# Replacements in a helical minibinder against a Moraxella antidote protein

Target, a putative addiction module antidote protein from Moraxella: MKTPTEFNVFDYFDTDDEILDYLNDCYNDADERLFVSAIGHLMKKKGVAEVSRLTGLNRESLYKTINGTTSPSWDTMMRILKALDIGFTIKFNQHDACHAYNA

Starting binder, 78 residues: RREIYRRLLRFLELLILNDPKMVEKAEEFAEMMTKAKDAEEIEKAVELGEELAEELSPDEAREYMRALIDLLEEAEEQ

Computed backbone of the complex, before any changes:
Amino acid sequence: MKTPTEFNVFDYFDTDDEILDYLNDCYNDADERLFVSAIGHLMKKKGVAEVSRLTGLNRESLYKTINGTTSPSWDTMMRILKALDIGFTIKFNQHDACHAYNA
Amino acid sequence: RREIYRRLLRFLELLILNDPKMVEKAEEFAEMMTKAKDAEEIEKAVELGEELAEELSPDEAREYMRALIDLLEEAEEQ
């Protein structure tokens, strides 16, 4: 039985689009812990043993990310994202259309 | 409604990250809002949600309260 102390936000979404929208919201939040935490929740849903197998990372390392003990290196995060079948597209933010690097 | 849920769930995660003992209240709110079947049940969920705003910074609380208001307004349109 699931206890009240095991909150997983992805239990409340029904579609991949909702999951992706949430991930994008977390990534764009000023608090960088949100994205790492969201990825941790997805790893728990997929199964930490399966993610360990796909990434070649040991389970202890993955649990550090899940429990918020450490921020993963970029290499570690990219391996995890690949195991979760997540990609992303780089874009300029659109809130301020005057953001031009070629000024 | 799904955009509103997404906004609220993100703030619940912030609550838990700031204070892990809030996990039980955050889960209670998430269950109440997502399982609500009518506006009356949404109003009850929002009342619980308003209590949680105390645990957020002023900027976070403002955005969170806006999302709660949006949830109420959508429920009243139904």

The target site combined an aromatic patch (Phe7, Tyr12, Phe13, Tyr22), acidic residues (Asp14, Glu18, Asp21, Asp25, Asp29) and a helical face carrying Arg33, Leu34, Ser37 and His41. The binder's first helix ran across all these regions, while its second lay against target residues from Pro4 to Tyr12.

All structures and outcomes here were computed, and none has been checked by experiment. Each trial was compared with the parent sequence, meaning the best design up to that point.

## Trial 1: R2P+Y5K+E24G

With R2P+Y5K+E24G, the complex was predicted to form more readily. Binder Pro2 gave up arginine's salt bridges to target Asp14 and Glu18, and Gly24 lost the packing on target Pro4. However, where binder Tyr5 had made no lasting contact, Lys5 paired with target Glu18, packed on Phe13 and hydrogen-bonded to the Tyr12 backbone.

Lysine's long, positively tipped chain plausibly suited this aromatic and acidic border, though its contribution was not isolated. All three replacements were carried forward.

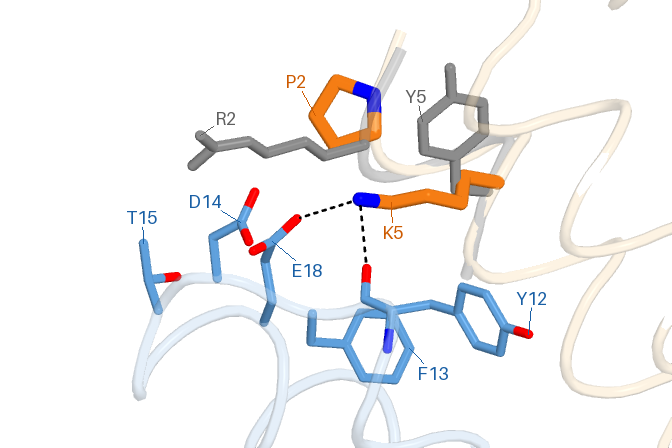
R2P and Y5K near target Tyr12, Phe13 and Glu18, with old side chains gray, new ones orange and target residues blue. Each close-up shows one of several predicted models, with close polar atoms joined by dashes; the discussion ignores those that don't recur across predictions.

## Trial 2: L9N+I16T+A30K

Introducing L9N+I16T+A30K sharply lowered predicted affinity, and no reliable binding pose emerged. In the parent, binder Leu9 had packed on target Val9, Tyr12 and Phe13, Ile16 on Phe7, and Ala30 on Tyr12. Making all three more polar probably weakened this hydrophobic contact.

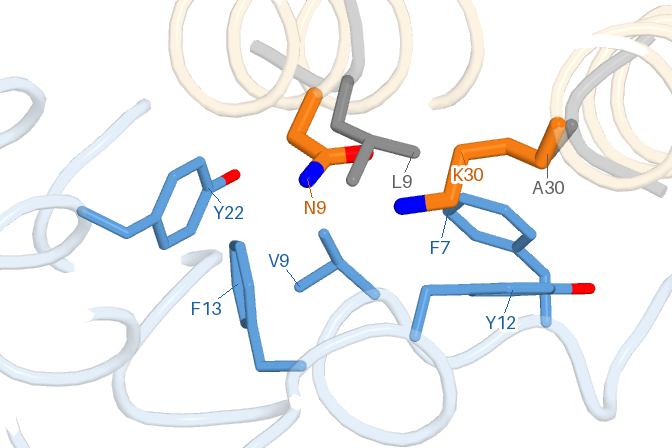
L9N and A30K near target Phe7, Val9, Tyr12 and Phe13.

## Trial 3: E13S+L17W+V23Y

All told, E13S+L17W+V23Y was predicted to bind far more weakly, with its placement uncertain. Serine may have been too short for binder Glu13's hydrogen bonds to target Ser37 and His41. The large rings could also have crowded target Arg33 and Phe7, where binder Leu17 and Val23 had rested.

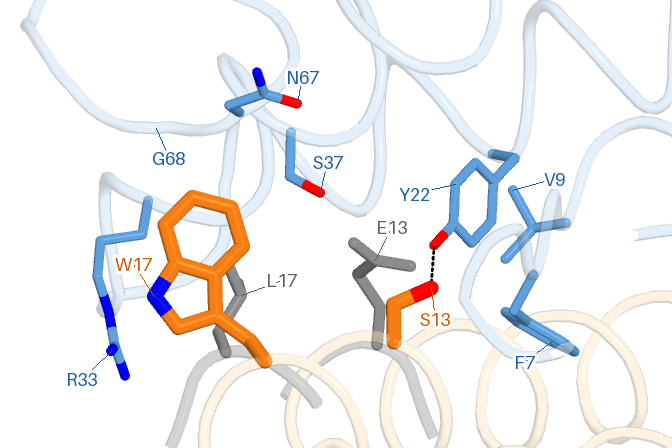
E13S and L17W near target Tyr22, Arg33 and Ser37.

## Trial 4: I16V+E27D+E31S

For mutant I16V+E27D+E31S, modelled binding was enhanced. Binder Glu27 had packed only on target Phe7, whereas Asp27 also met Pro4 and Tyr12 and hydrogen-bonded to the latter. Binder Ser31 lost glutamate's hydrogen bond to that tyrosine but still packed on it. Val16 only grazed target Phe7, which binder Leu9 now reached.

Shorter side chains may have let the helices settle more snugly, and a potentially repulsive approach between binder Glu60 and target Asp31 also disappeared. All three replacements joined the parent sequence.

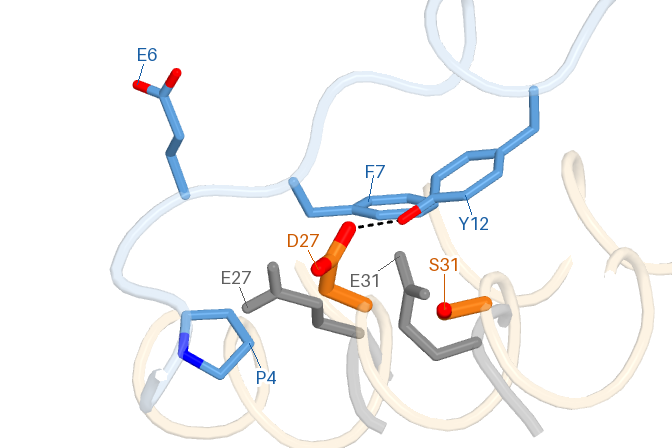
E27D and E31S near target Pro4, Phe7 and Tyr12.

## Trial 5: R10N+L12R+V23L

For R10N+L12R+V23L, computed binding was much lower, and the binder could not be placed with confidence. Asparagine could not reproduce binder Arg10's salt bridge to target Asp29. Arg12 put a charge where leucine had covered target Phe7, and Leu23 added bulk nearby.

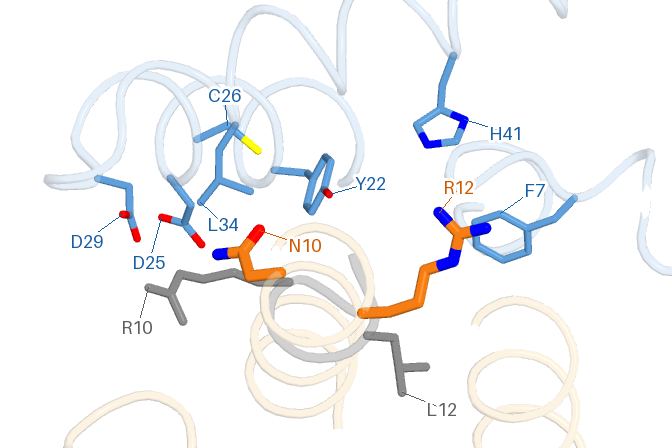
R10N and L12R near target Phe7, Asp29 and Leu34.

## Trial 6: L9F+N18L+A30V

In the L9F+N18L+A30V variant, predicted recognition was far poorer than in the parent, with no dependable pose. Leucine lacked the amide with which binder Asn18 had hydrogen-bonded to target Arg33. The other replacements enlarged side chains facing target Tyr12, possibly crowding it.

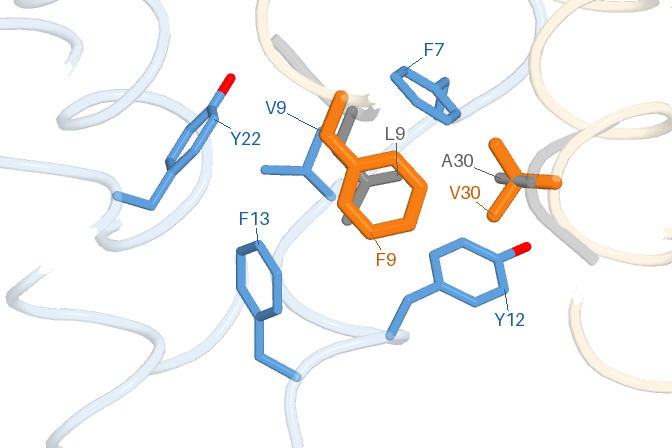
L9F and A30V near target Phe7, Tyr12 and Phe13.

## Trial 7: K5A+V23I+A30R

With K5A+V23I+A30R, the complex was expected to form much less readily, and its geometry was unresolved. Alanine removed the charge that binder Lys5 had offered to target Asp14 and Glu18. Binder Ile23 and Arg30 also needed more room beside target Phe7 and Tyr12, so the cause remained ambiguous.

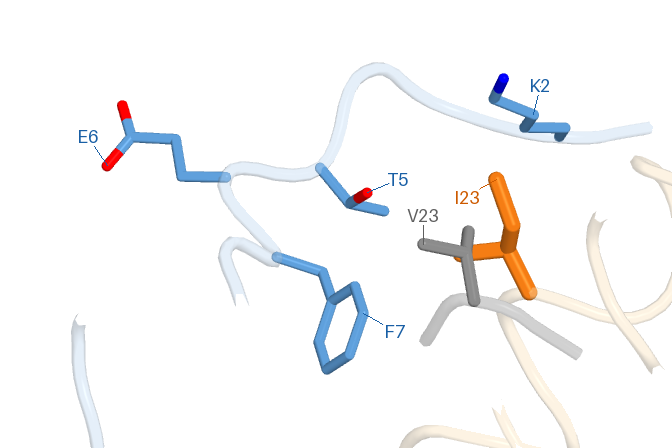
V23I near target Thr5, Glu6 and Phe7.

## Trial 8: E13G+L17A+T34Y

Introducing E13G+L17A+T34Y greatly reduced predicted affinity and left no trustworthy model of the complex. The first two replacements stripped away side chains that had met target Arg33, Leu34, Ser37 and His41, and glycine may have loosened the helix. Binder Tyr34 added a large ring where threonine had touched target Tyr12.

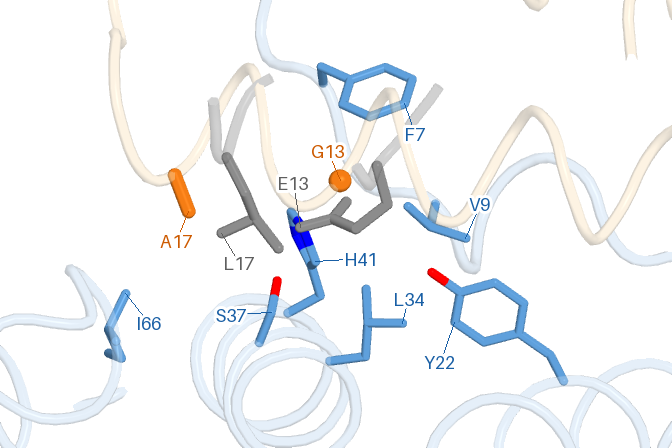
E13G and L17A near target Leu34, Ser37 and His41.

## Trial 9: P2F+L9Y+L17Y

Overall, P2F+L9Y+L17Y bound far more weakly in the prediction, without a convincing orientation. Binder Pro2 had hardly touched the target, so the tyrosines seemed likelier causes. Each put a broad, polar-tipped ring where leucine had fitted, against the target's aromatic patch or its Arg33 and Ser37.

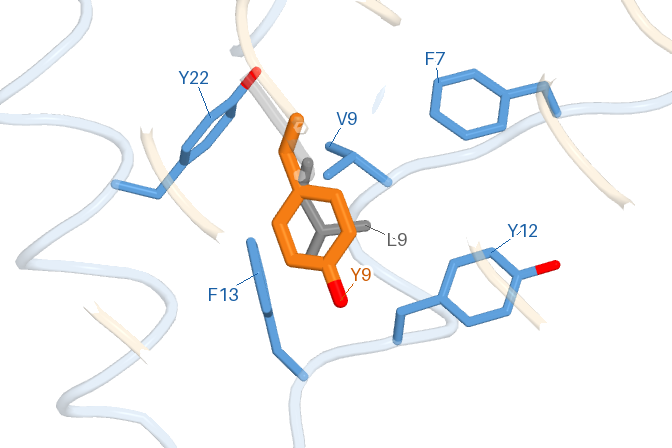
L9Y near target Phe7, Tyr12 and Phe13.

## Trial 10: P2K+L9F+E13Q

Mutant P2K+L9F+E13Q showed diminished predicted binding. Binder Lys2, like proline, only brushed target Glu18. Phe9 traded target Phe7 for Val9 and Tyr22, while Gln13 kept the hydrogen bond to target Ser37 and added others, but left His41.

Binder Lys5 and Arg6 lost their salt bridges to target Glu18 and Asp21, respectively. The new contacts apparently did not compensate.

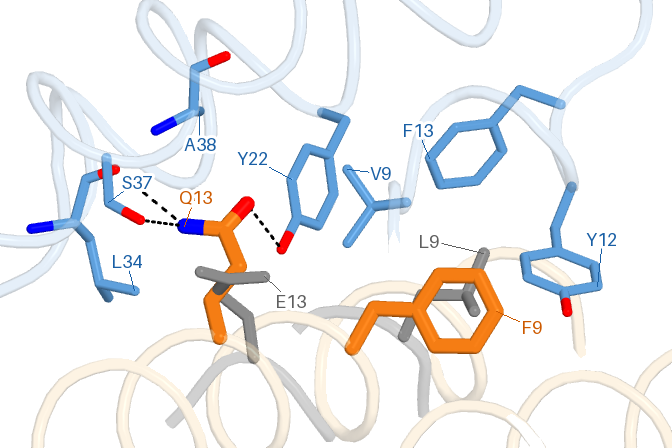
E13Q and L9F near target Phe13, Tyr22 and Ser37.

## Trial 11: L9K+R10L+L14M

For L9K+R10L+L14M, modelled binding was far lower. Binder Lys9 lost target Phe7 and brought a charge among hydrophobic residues, while Leu10 forfeited the salt bridge to target Asp29. Met14 kept leucine's partners, suggesting that the exchange of charge and hydrophobicity at binder positions 9 and 10 mattered more.

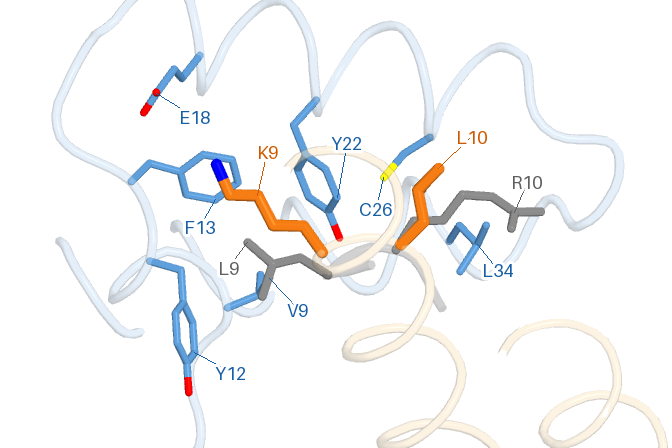
L9K and R10L near target Tyr12, Phe13 and Tyr22.

## Trial 12: R10Q+L17D+T34R

In R10Q+L17D+T34R, predicted recognition fell well below the parent's. Binder Gln10 packed on target Tyr22 instead of pairing with Asp29, and Asp17 lost leucine's hold on target Arg33 and Ser37. Binder Arg34 gained a salt bridge to target Asp14, seemingly too little to offset these losses.

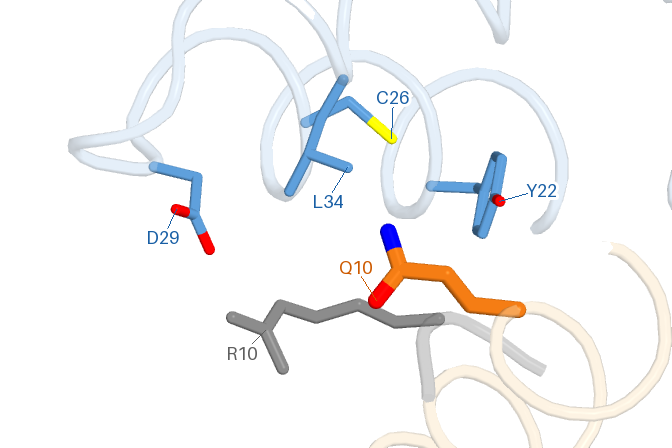
R10Q near target Tyr22, Asp29 and Leu34.

## Trial 13: K5A+E13P+N18H

With K5A+E13P+N18H, the complex was predicted to form far less readily. Binder Ala5 lost all of lysine's steady contacts. Pro13 still packed on target Ser37 and His41 but no longer hydrogen-bonded to them, and may have distorted the helix. Binder His18 preserved the bond to target Arg33.

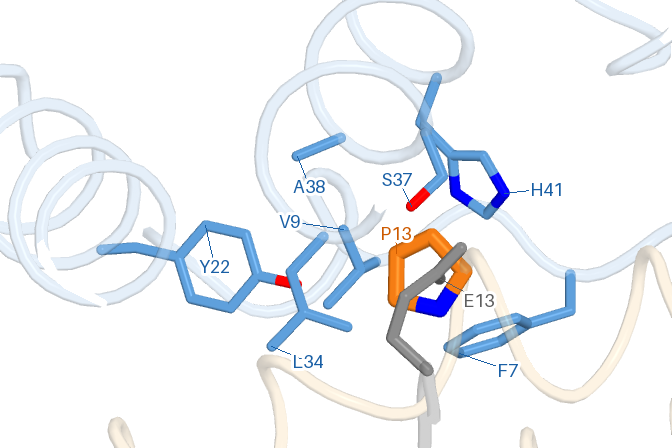
E13P near target Val9, Ser37 and His41.

## Trial 14: K5R+R10I+L12Y

Introducing K5R+R10I+L12Y lowered computed affinity substantially. Although still positive, binder Arg5 merely packed on target Tyr12, without lysine's salt bridges or backbone hydrogen bond. Binder Ile10 lost the pairing with target Asp29. These losses probably outweighed the new hydrogen bond from binder Tyr12 to target Thr5.

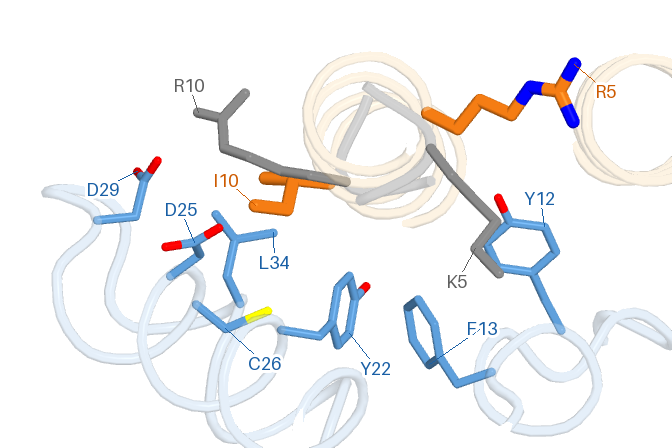
R10I and K5R near target Tyr12, Tyr22 and Asp29.

## Trial 15: R6S+E13A+D27E

Taken together, R6S+E13A+D27E gave much weaker predicted binding. Binder Ser6 hydrogen-bonded to target Asp25 but lost arginine's salt bridges and aromatic packing. Ala13 made only glancing contacts, and Glu27 lost the hydrogen bond to target Tyr12, so polar anchors failed on both helices.

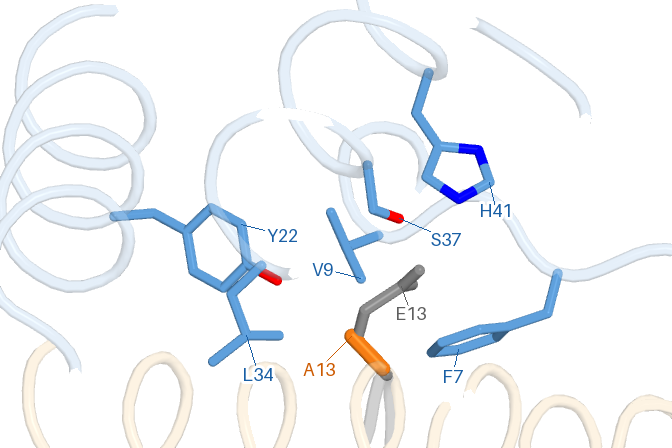
E13A near target Leu34, Ser37 and His41.

## Trial 16: G24A+D27N+A30F

For mutant G24A+D27N+A30F, predicted binding was greatly diminished. Binder Ala24 remained peripheral. Asn27 kept the hydrogen bond to target Tyr12 and added one to the Glu6 backbone, but lost aspartate's packing. Binder Phe30 rested on target Tyr12 and perhaps displaced Thr34, which lost that contact. These modest changes did not fully explain so large a drop.

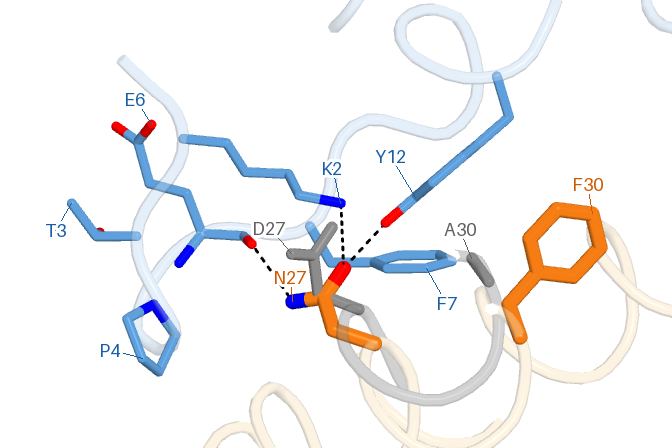
D27N and A30F near target Glu6, Phe7 and Tyr12.

## Trial 17: E13H+D27L+T34W

For E13H+D27L+T34W, expected binding was lower. Binder His13 hydrogen-bonded to target Ser37 and Tyr22, but no longer to His41. Leu27 retained only target Phe7, and Trp34 packed on target Tyr12 as threonine had. Added hydrophobic bulk apparently could not make up for the lost polar contacts.

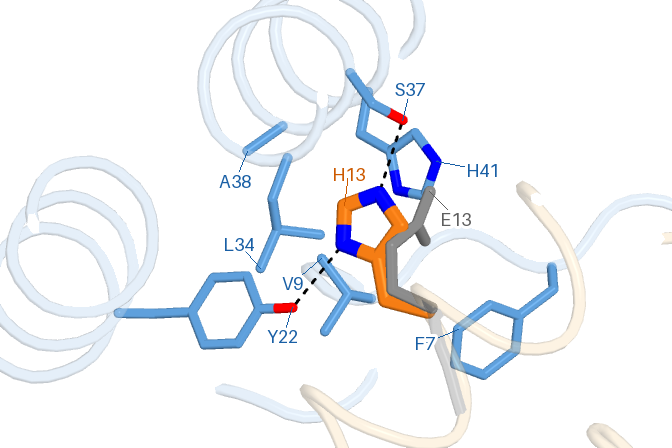
E13H near target Tyr22, Ser37 and His41.

## Trial 18: R6K+L9F+D27S

In the R6K+L9F+D27S variant, modelled recognition was much poorer than in the parent. Binder Lys6 kept the salt bridge to target Asp25 but lost the one to Asp21, along with packing on Phe13. Ser27 bonded to the target's Glu6 backbone and left Phe7 and Tyr12. Binder Phe9 retained leucine's partners, so the contacts pointed more toward positions 6 and 27.

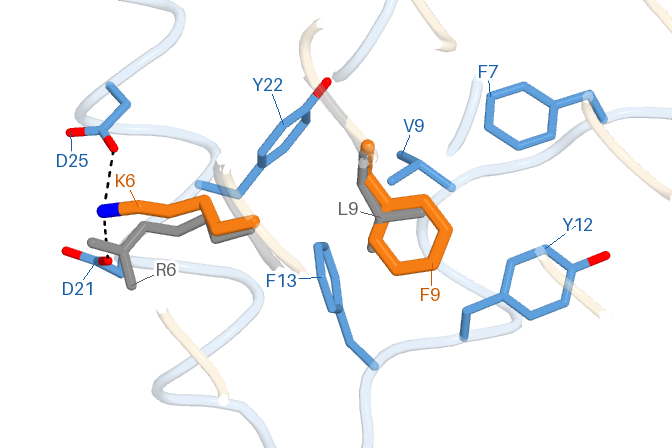
R6K and L9F near target Phe13, Asp21 and Asp25.

## What this target wants from a binder

The best design came from trial 4 and carried R2P+Y5K+I16V+E24G+E27D+E31S: RPEIKRRLLRFLELLVLNDPKMVGKADEFASMMTKAKDAEEIEKAVELGEELAEELSPDEAREYMRALIDLLEEAEEQ

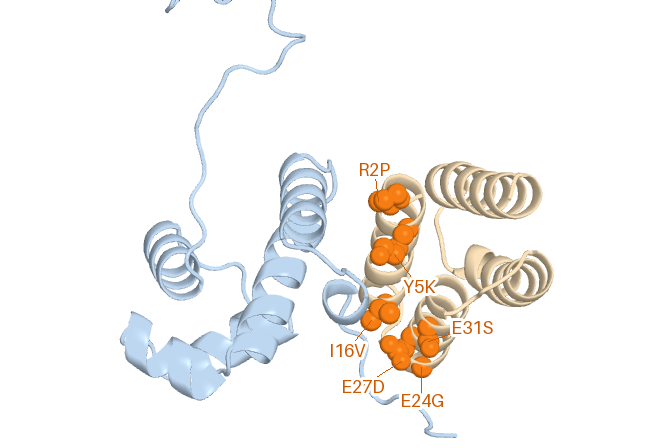
The whole final complex, with the target pale blue, the binder pale orange and side chains that differ from the start as orange spheres.

Since replacements always came in groups, the preferences at single positions are inferences. Along the first helix, the predictions favored positive charges facing the target's acids: binder Lys5 for Asp14 and Glu18, Arg6 for Asp21 and Asp25, and Arg10 for Asp29. Shape seemed to matter too, as lysine and arginine did not reproduce each other's contacts at positions 5 and 6.

They also favored medium aliphatic side chains, with binder Leu9, Leu12 and Val23 around target Phe7 and Leu17 against target Arg33 and Ser37. Binder Glu13 supplied hydrogen bonds to target Ser37 and His41, and the two milder setbacks both retained the Ser37 bond, through glutamine or histidine. On the second helix, compact binder residues (Asp27, Ala30, Ser31 and Thr34) suited target Tyr12.

The predictions argued against neutralizing the basic residues, putting rings or charges in place of those leucines, truncating Glu13, or enlarging Val23 and Ala30.